Biochemist: The target is an HNH domain-containing protein from Lysinibacillus, possibly just one domain of it: MINEMTRKCRTCKEVKNLTEFTRRPKAPQGREYQCKACRSKARYENGAYLRERFRKHQYRHNSTMFYTDVTINAVLTADKCCYCGDELTRVKEHAKQATLDHVYLGHNIDDNVVVCCRSCNTSKGQLHIYDYYQRSASFTDELWNEFVKQFASRLLRREPNEQEIEAWKQGFKEESEEMKRYGA

The starting design is a 66-residue minibinder: MKPKNQQHYKEWLGIRYLHLLIGFRMQEYEETKDKDGKLADEIMDLIIKLIKKFTKAFTELWEKTS

This is the structural model for those sequences.
């Protein structure tokens, strides 16, 4: 039978069934005082979810790669998706939830990740960045220029000049063209 | 070694990117003298990541030819 007891969440102040509170055997009635929804939101906003995800990834792949607090802070504070320009949210599983995407495959390092919305991350998948730029109507020329500028600035550790930005754009284009010479 | 398909090429680009990044950090090291040793530590960490990627690729090739 369903739980006959309820509890007021100390965070959102809503009265909910005890089943909506995380089990904690040593706590009163075996349940936390913050509901699962509020706990999930708080863990995302303070970066605990991201740190836990990185720890599990490291264990699974026997990797020394970590995103630092620089990357975690970027996910928590970024205003707009780098690929579509839409306003980001911190609501888990929302289409505009802030997420991380790898520019080049397989490198969980600060220099190789960008913040984008969940929808764009899913749409891009493992496409090369230039192919995604060409495919996506929302990834405008203005956003592309800013993306390349920001990516180059991380590698250079200074602001790139116009010639460097254009060289990086050309490099991405050439990568895409050369890739297409190989079979799918 | 030549990529065999588009997915393999994208993985190779990841390795090439890591090599490029190491190059930028080594150039920075020469220019700044790395007064607190943090840049040298960063370069070593990147080199270790590169070696691990390279070793994994070699191991997979060895398994196919053994």
């Amino acid at each position: 039978m369903i739980n006959e007891m309820t509890r007021k969440c100390r965070t959102c102040k809503e009265v909910k069934n005890l089943t909506e509170f995380t089990r904690r055997p040593k706590a009163p009635q075996g349940r936390e005082y913050q509901c699962k929804a509020c706990r999930s939101k708080a863990r995302y906003e303070n970066g605990a979810y991201l740190r836990e995800r990185f720890r599990k990834h490291q264990y699974r792949h026997n990797s020394t790669m970590f995103y630092t607090d620089v990357t975690i802070n970027a996910v928590l504070t970024a205003d707009k998706c780098c690929y579509c320009g839409d306003e980001l949210t911190r609501v888990k599983e929302h289409a505009k939830q802030a997420t991380l995407d790898h520019v080049y495959l397989g490198h969980n390092i600060d220099d190789n990740v960008v913040v984008c919305c969940r929808s764009c991350n899913t749409s891009k998948g493992q496409l090369h960045i230039y192919d995604y730029y060409q495919r996506s109507a929302s990834f405008t020329d203005e956003l592309w220029n800013e993306f390349v500028k920001q990516f180059a600035s991380r590698l250079l550790r200074r602001e790139p000049n116009e010639q460097e930005i254009e060289a990086w754009k050309q490099g991405f284009k050439e990568e895409s063209e050369e890739m297409k010479r190989y079979g799918a | 070694m030549k990529p065999k398909n588009q997915q393999h090429y994208k993985e190779w680009l990841g390795i090439r990117y890591l090599h490029l990044l190491i190059g930028f950090r080594m150039q920075e090291y020469e220019e700044t003298k790395d007064k607190d040793g943090k840049l040298a530590d960063e370069i070593m960490d990147l080199i270790i990541k590169l070696i691990k990627k390279f070793t994994k690729a070699f191991t997979e090739l060895w398994e196919k030819t053994s």

How does it sit?

Structural biologist: The structures and binding outcomes here are all computed predictions, not measurements. The binder lays its first helix along the target. At one end, its Pro3, Gln6 and Tyr9 meet the target's Tyr182. In the middle, its Tyr17 and Phe24 pack against a largely hydrophobic surface that includes the target's Tyr104, Phe151, Leu155 and Trp168. Binder Arg16, Arg25 and Glu28 form salt bridges with target Glu175, Asp111 and Arg157, respectively. The second helix adds contacts through Glu42, Lys49 and Lys53.

Biochemist: The first step is K49R, in the second helix, where the lysine packs against the target's Met65 and Ile109. Does it improve predicted recognition?

Structural biologist: Yes, predicted recognition improves greatly, and this becomes the baseline, the best design so far. Yet the arginine only grazes Met65. Elsewhere, binder Tyr17 gains packing against target Asp111, while binder Gln6 loses its hydrogen bonds to the target's tail. Arginine keeps the charge in a longer, flatter group, but the contacts don't explain so large a gain.

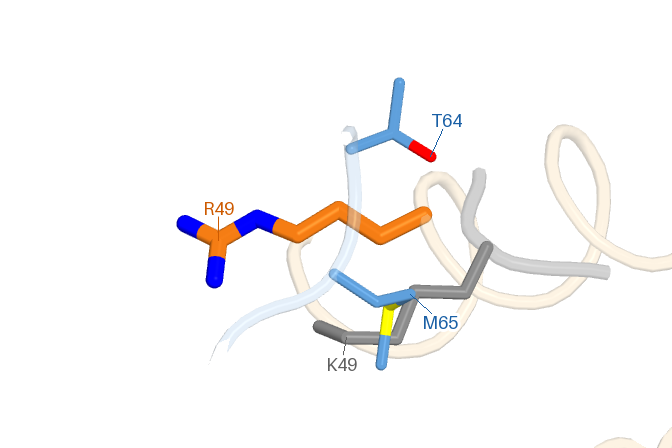
K49R near target Thr64 and Met65, with the old binder laid onto the new pose, the old side chain gray, the new one orange and target residues blue. Each close-up shows one of several predicted models, with close polar atoms joined by dashes; the discussion ignores those that don't recur across predictions.

Biochemist: In P3A/K10M, the loop proline starts out against target Tyr182, and the first-helix lysine touches target Met179 and hydrogen-bonds to the backbone of Gln126. Is predicted binding better than the baseline's?

Structural biologist: No, it declines sharply. Ala3 makes no lasting contact, and Met10 packs against the target's Leu105, His128 and Met179 without the hydrogen bond. Binder Gln6 also leaves Tyr182. A weaker hold on that ring is a plausible cause, but either mutation could be responsible.

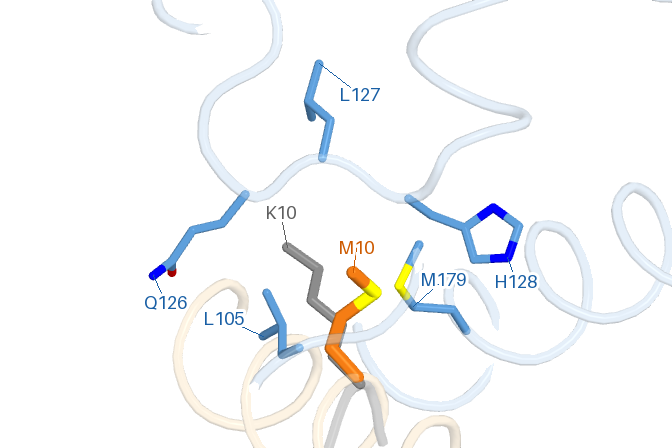
K10M with target Leu105, Gln126, His128 and Met179.

Biochemist: Glu11, in the first helix, just brushes the target's Leu105. If I introduce E11M, does predicted binding go down?

Structural biologist: No, it holds steady, and the baseline stays. Methionine only brushes Leu105 too, so the position seems too peripheral for its charge to matter much.

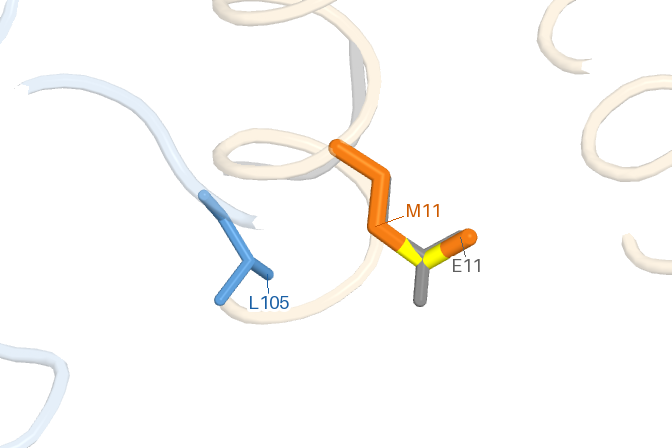
E11M beside target Leu105.

Biochemist: K4V/E11L changes that same glutamate and a loop lysine that grazes target Tyr182. Does the pair improve recognition in the model?

Structural biologist: No, predicted recognition is unaffected. Val4 has no stable contact, while Leu11 does pack against Leu105, and binder Gln6 regains its hydrogen bonds to the tail. Extra contacts at the rim evidently need not bring a gain.

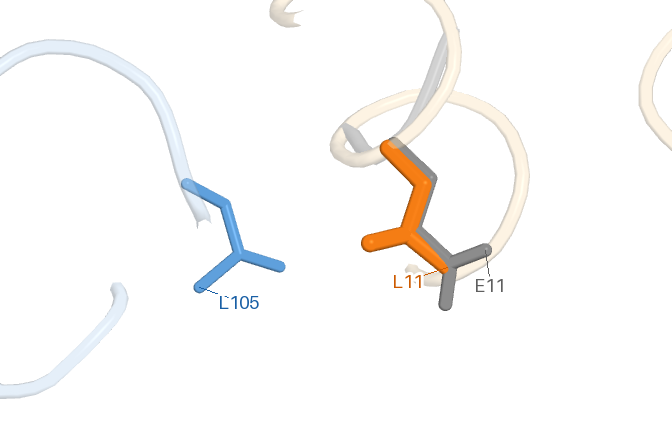
E11L beside target Leu105.

Biochemist: Next is K2M/L18I. Lys2, in the loop, has no steady partner, and Leu18, in the first helix, rests on target His107. Has predicted binding improved over the baseline?

Structural biologist: No, it is on a par. Met2 stays free, and Ile18 still rests on His107, although the backbone of binder Gly14 loses its hydrogen bond to that histidine. The contact appears to accept either branched hydrophobic shape.

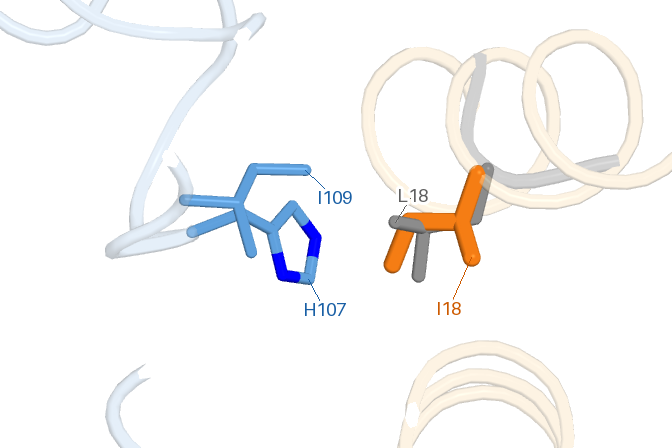
L18I with target His107 and Ile109.

Biochemist: Lys53 reaches target His107 from the second helix. With K53R, does predicted binding fall?

Structural biologist: Yes, it drops, so the lysine stays. Arginine still packs against His107, but binder Tyr17 loses its packing against target Asp111. Since the charge is preserved, the bulkier tip may be shifting how the binder sits.

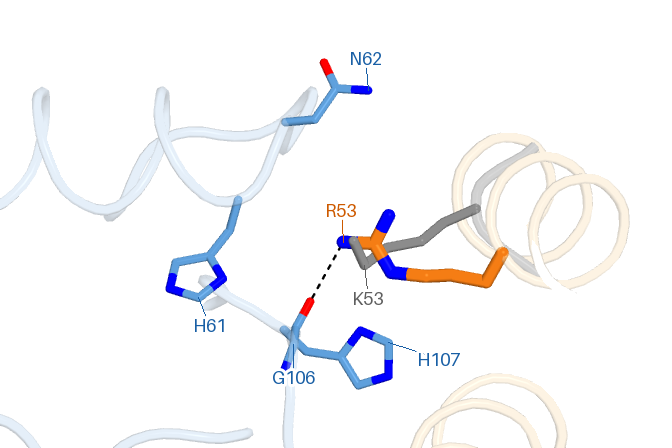
K53R with target His61, Asn62, Gly106 and His107, the old binder laid onto the new pose.

Biochemist: And K53S, which shortens that lysine lying on His107? Is predicted recognition any better?

Structural biologist: No, it worsens. Serine hardly reaches the histidine. With both a larger and a smaller residue falling short, I infer that lysine's slim, flexible chain suits this baseline.

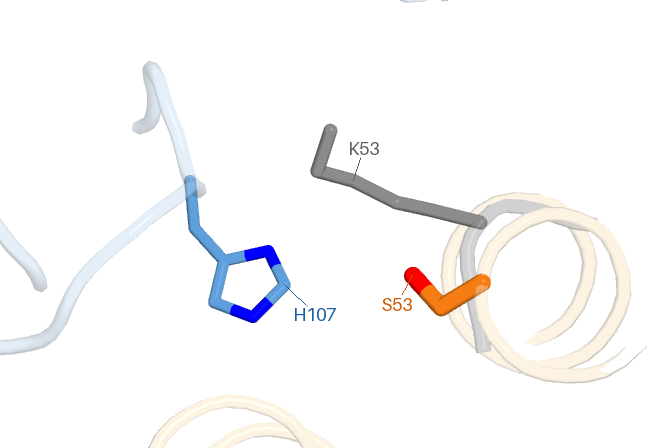
K53S near target His107.

Biochemist: Now P3L/Y17F. Pro3 lies on target Tyr182. Tyr17 packs among the target's Tyr104, Asp111, Asn112, Phe151 and Leu155, and hydrogen-bonds to the backbone of Asp111. Does this version improve on the baseline's predicted binding?

Structural biologist: Yes, predicted binding improves, and both mutations join Arg49 in the new baseline. Leu3 keeps the contact with Tyr182, and Phe17 keeps all the tyrosine's packing partners, losing just the hydrogen bond. Burying a hydroxyl may cost as much as that bond repays, or leucine may cover Tyr182 better. The credit can't be divided.

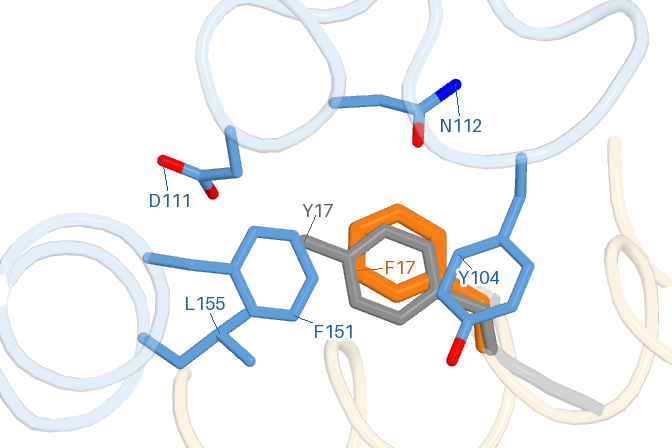
Y17F among target Tyr104, Asp111, Asn112, Phe151 and Leu155.

Biochemist: Q6N/F17T changes that phenylalanine along with Gln6, which packs against target Met179 and Tyr182 and makes a backbone hydrogen bond with Gly183. Does predicted binding go down?

Structural biologist: Yes, it drops steeply. Thr17 reaches only Tyr104. Asn6 packs against Met179 and hydrogen-bonds to its backbone, but loses Tyr182 and Gly183. A small polar residue probably leaves the pocket at position 17 underfilled, though the shorter side chain at position 6 may share the blame.

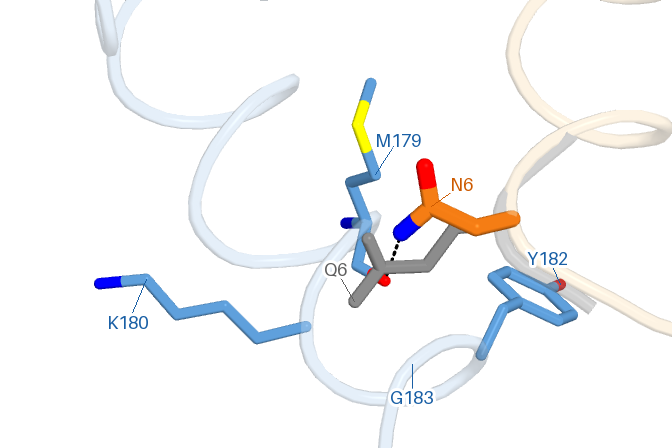
Q6N with target Met179, Lys180, Tyr182 and Gly183.

Biochemist: Then R25A/R49K. Arg25 forms a salt bridge with target Asp111, hydrogen-bonds to the backbone of Leu155 and lies against Arg157 despite their like charges. Arg49 skims the target's Thr64, Met65 and Phe66. Is predicted recognition improved?

Structural biologist: No, it is far worse, and the model can't place the binder with confidence, so there are no new contacts to read. Alanine can supply neither polar interaction, but the pair also reverses the first step's large gain, so Arg25's own worth remains uncertain.

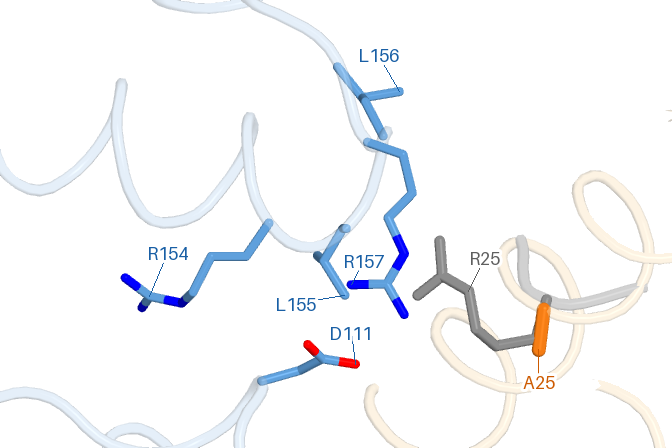
R25A with target Asp111, Arg154, Leu155 and Arg157, the variant laid onto the earlier design's pose.

Biochemist: What about F17L alone, replacing the ring that spans the pocket from target Tyr104 to Phe151 and Leu155? Is predicted binding better than the baseline's?

Structural biologist: No, it is comparable, and Phe17 stays. Leucine keeps only Tyr104 and Asn112, and binder Arg16 loses its salt bridge with target Glu175. A ring therefore seems optional, and a fairly large hydrophobic side chain may be enough.

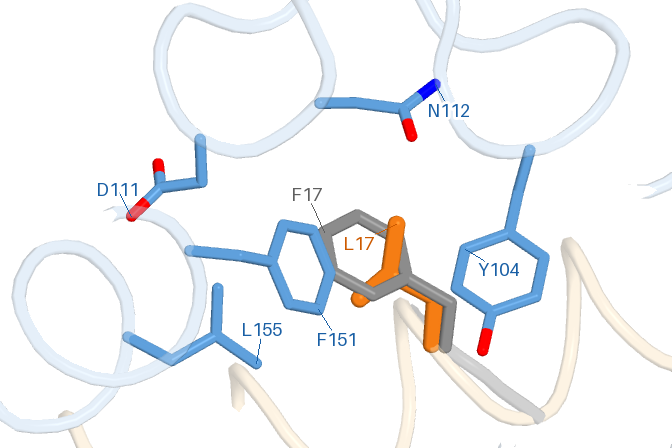
F17L among target Tyr104, Asp111, Asn112, Phe151 and Leu155.

Biochemist: Back to Lys10, with its hydrogen bond to the target's Gln126 backbone and its packing against Met179. If I introduce K10T, does predicted binding suffer?

Structural biologist: No, it holds steady. Threonine gives up both contacts and packs against target Leu105, while binder Leu50 and Lys53 pick up target Phe66. The hydrogen bond looks dispensable. That casts suspicion on P3A in the earlier pair, though methionine at position 10 could have its own cost.

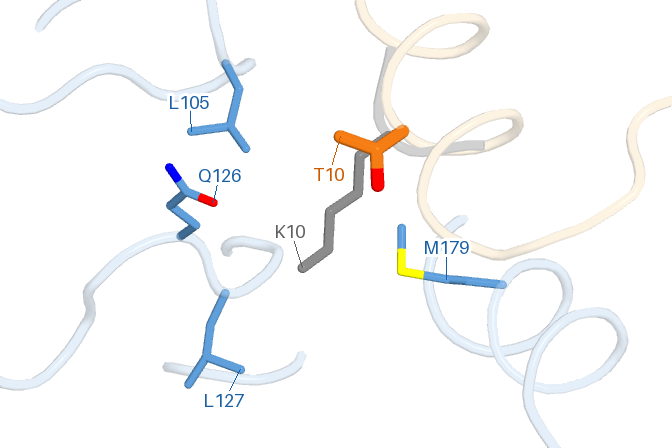
K10T with target Leu105, Gln126, Leu127 and Met179.

Biochemist: E11P/E28L changes two first-helix glutamates. Glu11 grazes target Leu105, and Glu28 packs against target Arg157 and forms a salt bridge with it. Does predicted recognition improve?

Structural biologist: No, it worsens. Pro11 packs against Leu105, but Leu28 scarcely touches Arg157. Losing the bridge may hurt, especially with the binder's positive Arg25 so near that arginine. Proline also lacks the backbone NH that a helix uses for hydrogen bonding, so either mutation could account for it.

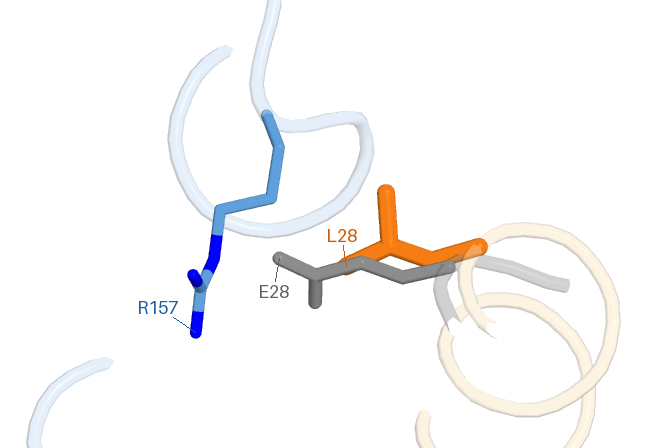
E28L beside target Arg157.

Biochemist: Tyr9, in the first helix, lies against the target's Glu178, Met179 and Tyr182. Does Y9F have better predicted binding than the baseline?

Structural biologist: No, the two are level, so the tyrosine stays. Phenylalanine keeps the same partners, and binder Arg16 moves its salt bridge from target Glu175 to Glu178. The hydroxyl seems to add little to the ring's packing.

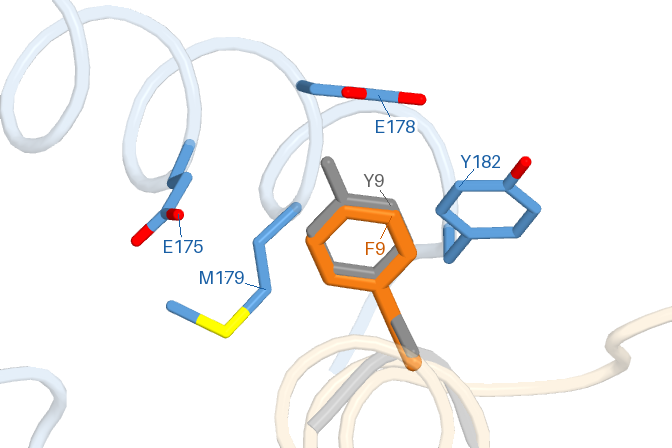
Y9F with target Glu175, Glu178, Met179 and Tyr182.

Biochemist: In the present baseline, Lys53 packs against target Met65 as well as His107. If I introduce K53S here, does predicted binding go down?

Structural biologist: No, this time it holds steady, and the baseline is unchanged. Serine trades that packing for a hydrogen bond to target Thr64, which it lacked in the earlier background and which may compensate. A mutation's effect can depend on the rest of the binder.

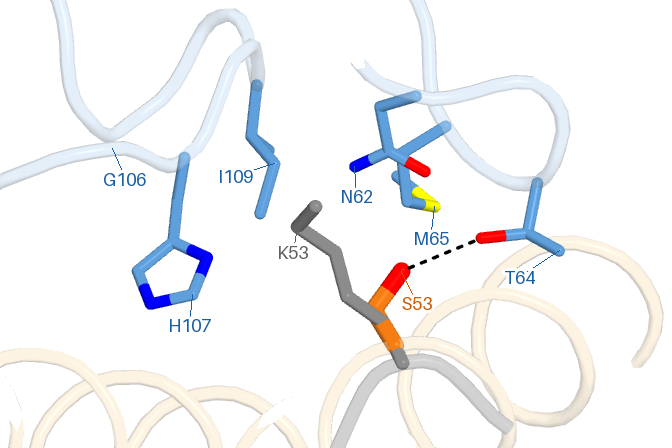
K53S with target Thr64, Met65, His107 and Ile109.

Biochemist: Which design comes out best overall?

Structural biologist: The one carrying P3L/Y17F/K49R, with a confidently modelled interface and far better predicted binding than the start: MKLKNQQHYKEWLGIRFLHLLIGFRMQEYEETKDKDGKLADEIMDLIIRLIKKFTKAFTELWEKTS

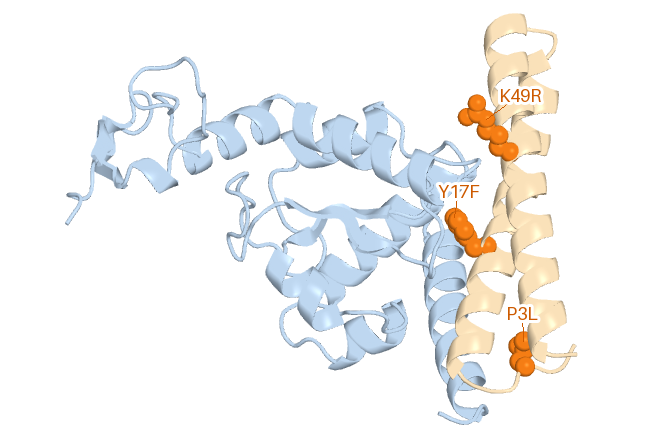
The final complex, with the target pale blue, the binder pale orange and the side chains that differ from the start as orange spheres.

Biochemist: So what does this target want from a binder?

Structural biologist: The predictions favor a helix with a sizeable hydrophobic residue at position 17, phenylalanine or leucine, against the target's Tyr104 and Asn112. Around the target's Tyr182, they favor leucine at binder position 3, tested only alongside Phe17, with glutamine at 6 and an aromatic ring at 9. Binder Leu13, Leu21 and Phe24 extend the packing, though none is varied.

The best design also keeps Arg25 and Glu28 opposite the target's Asp111 and Arg157. In the second helix, arginine at 49 is the clearest single predicted gain, for reasons its contacts don't reveal, and lysine is the safest choice at 53. Binder positions 2, 4, 10, 11 and 18 tolerate some change without any gain.

The predictions argue against lysine at 49 and arginine at 53, and serine at 53 depends on the background. On the evidence of paired mutations only, they also discourage shrinking positions 3 and 6, a small polar residue at 17, proline within the first helix, and removing the charges at 25 and 28.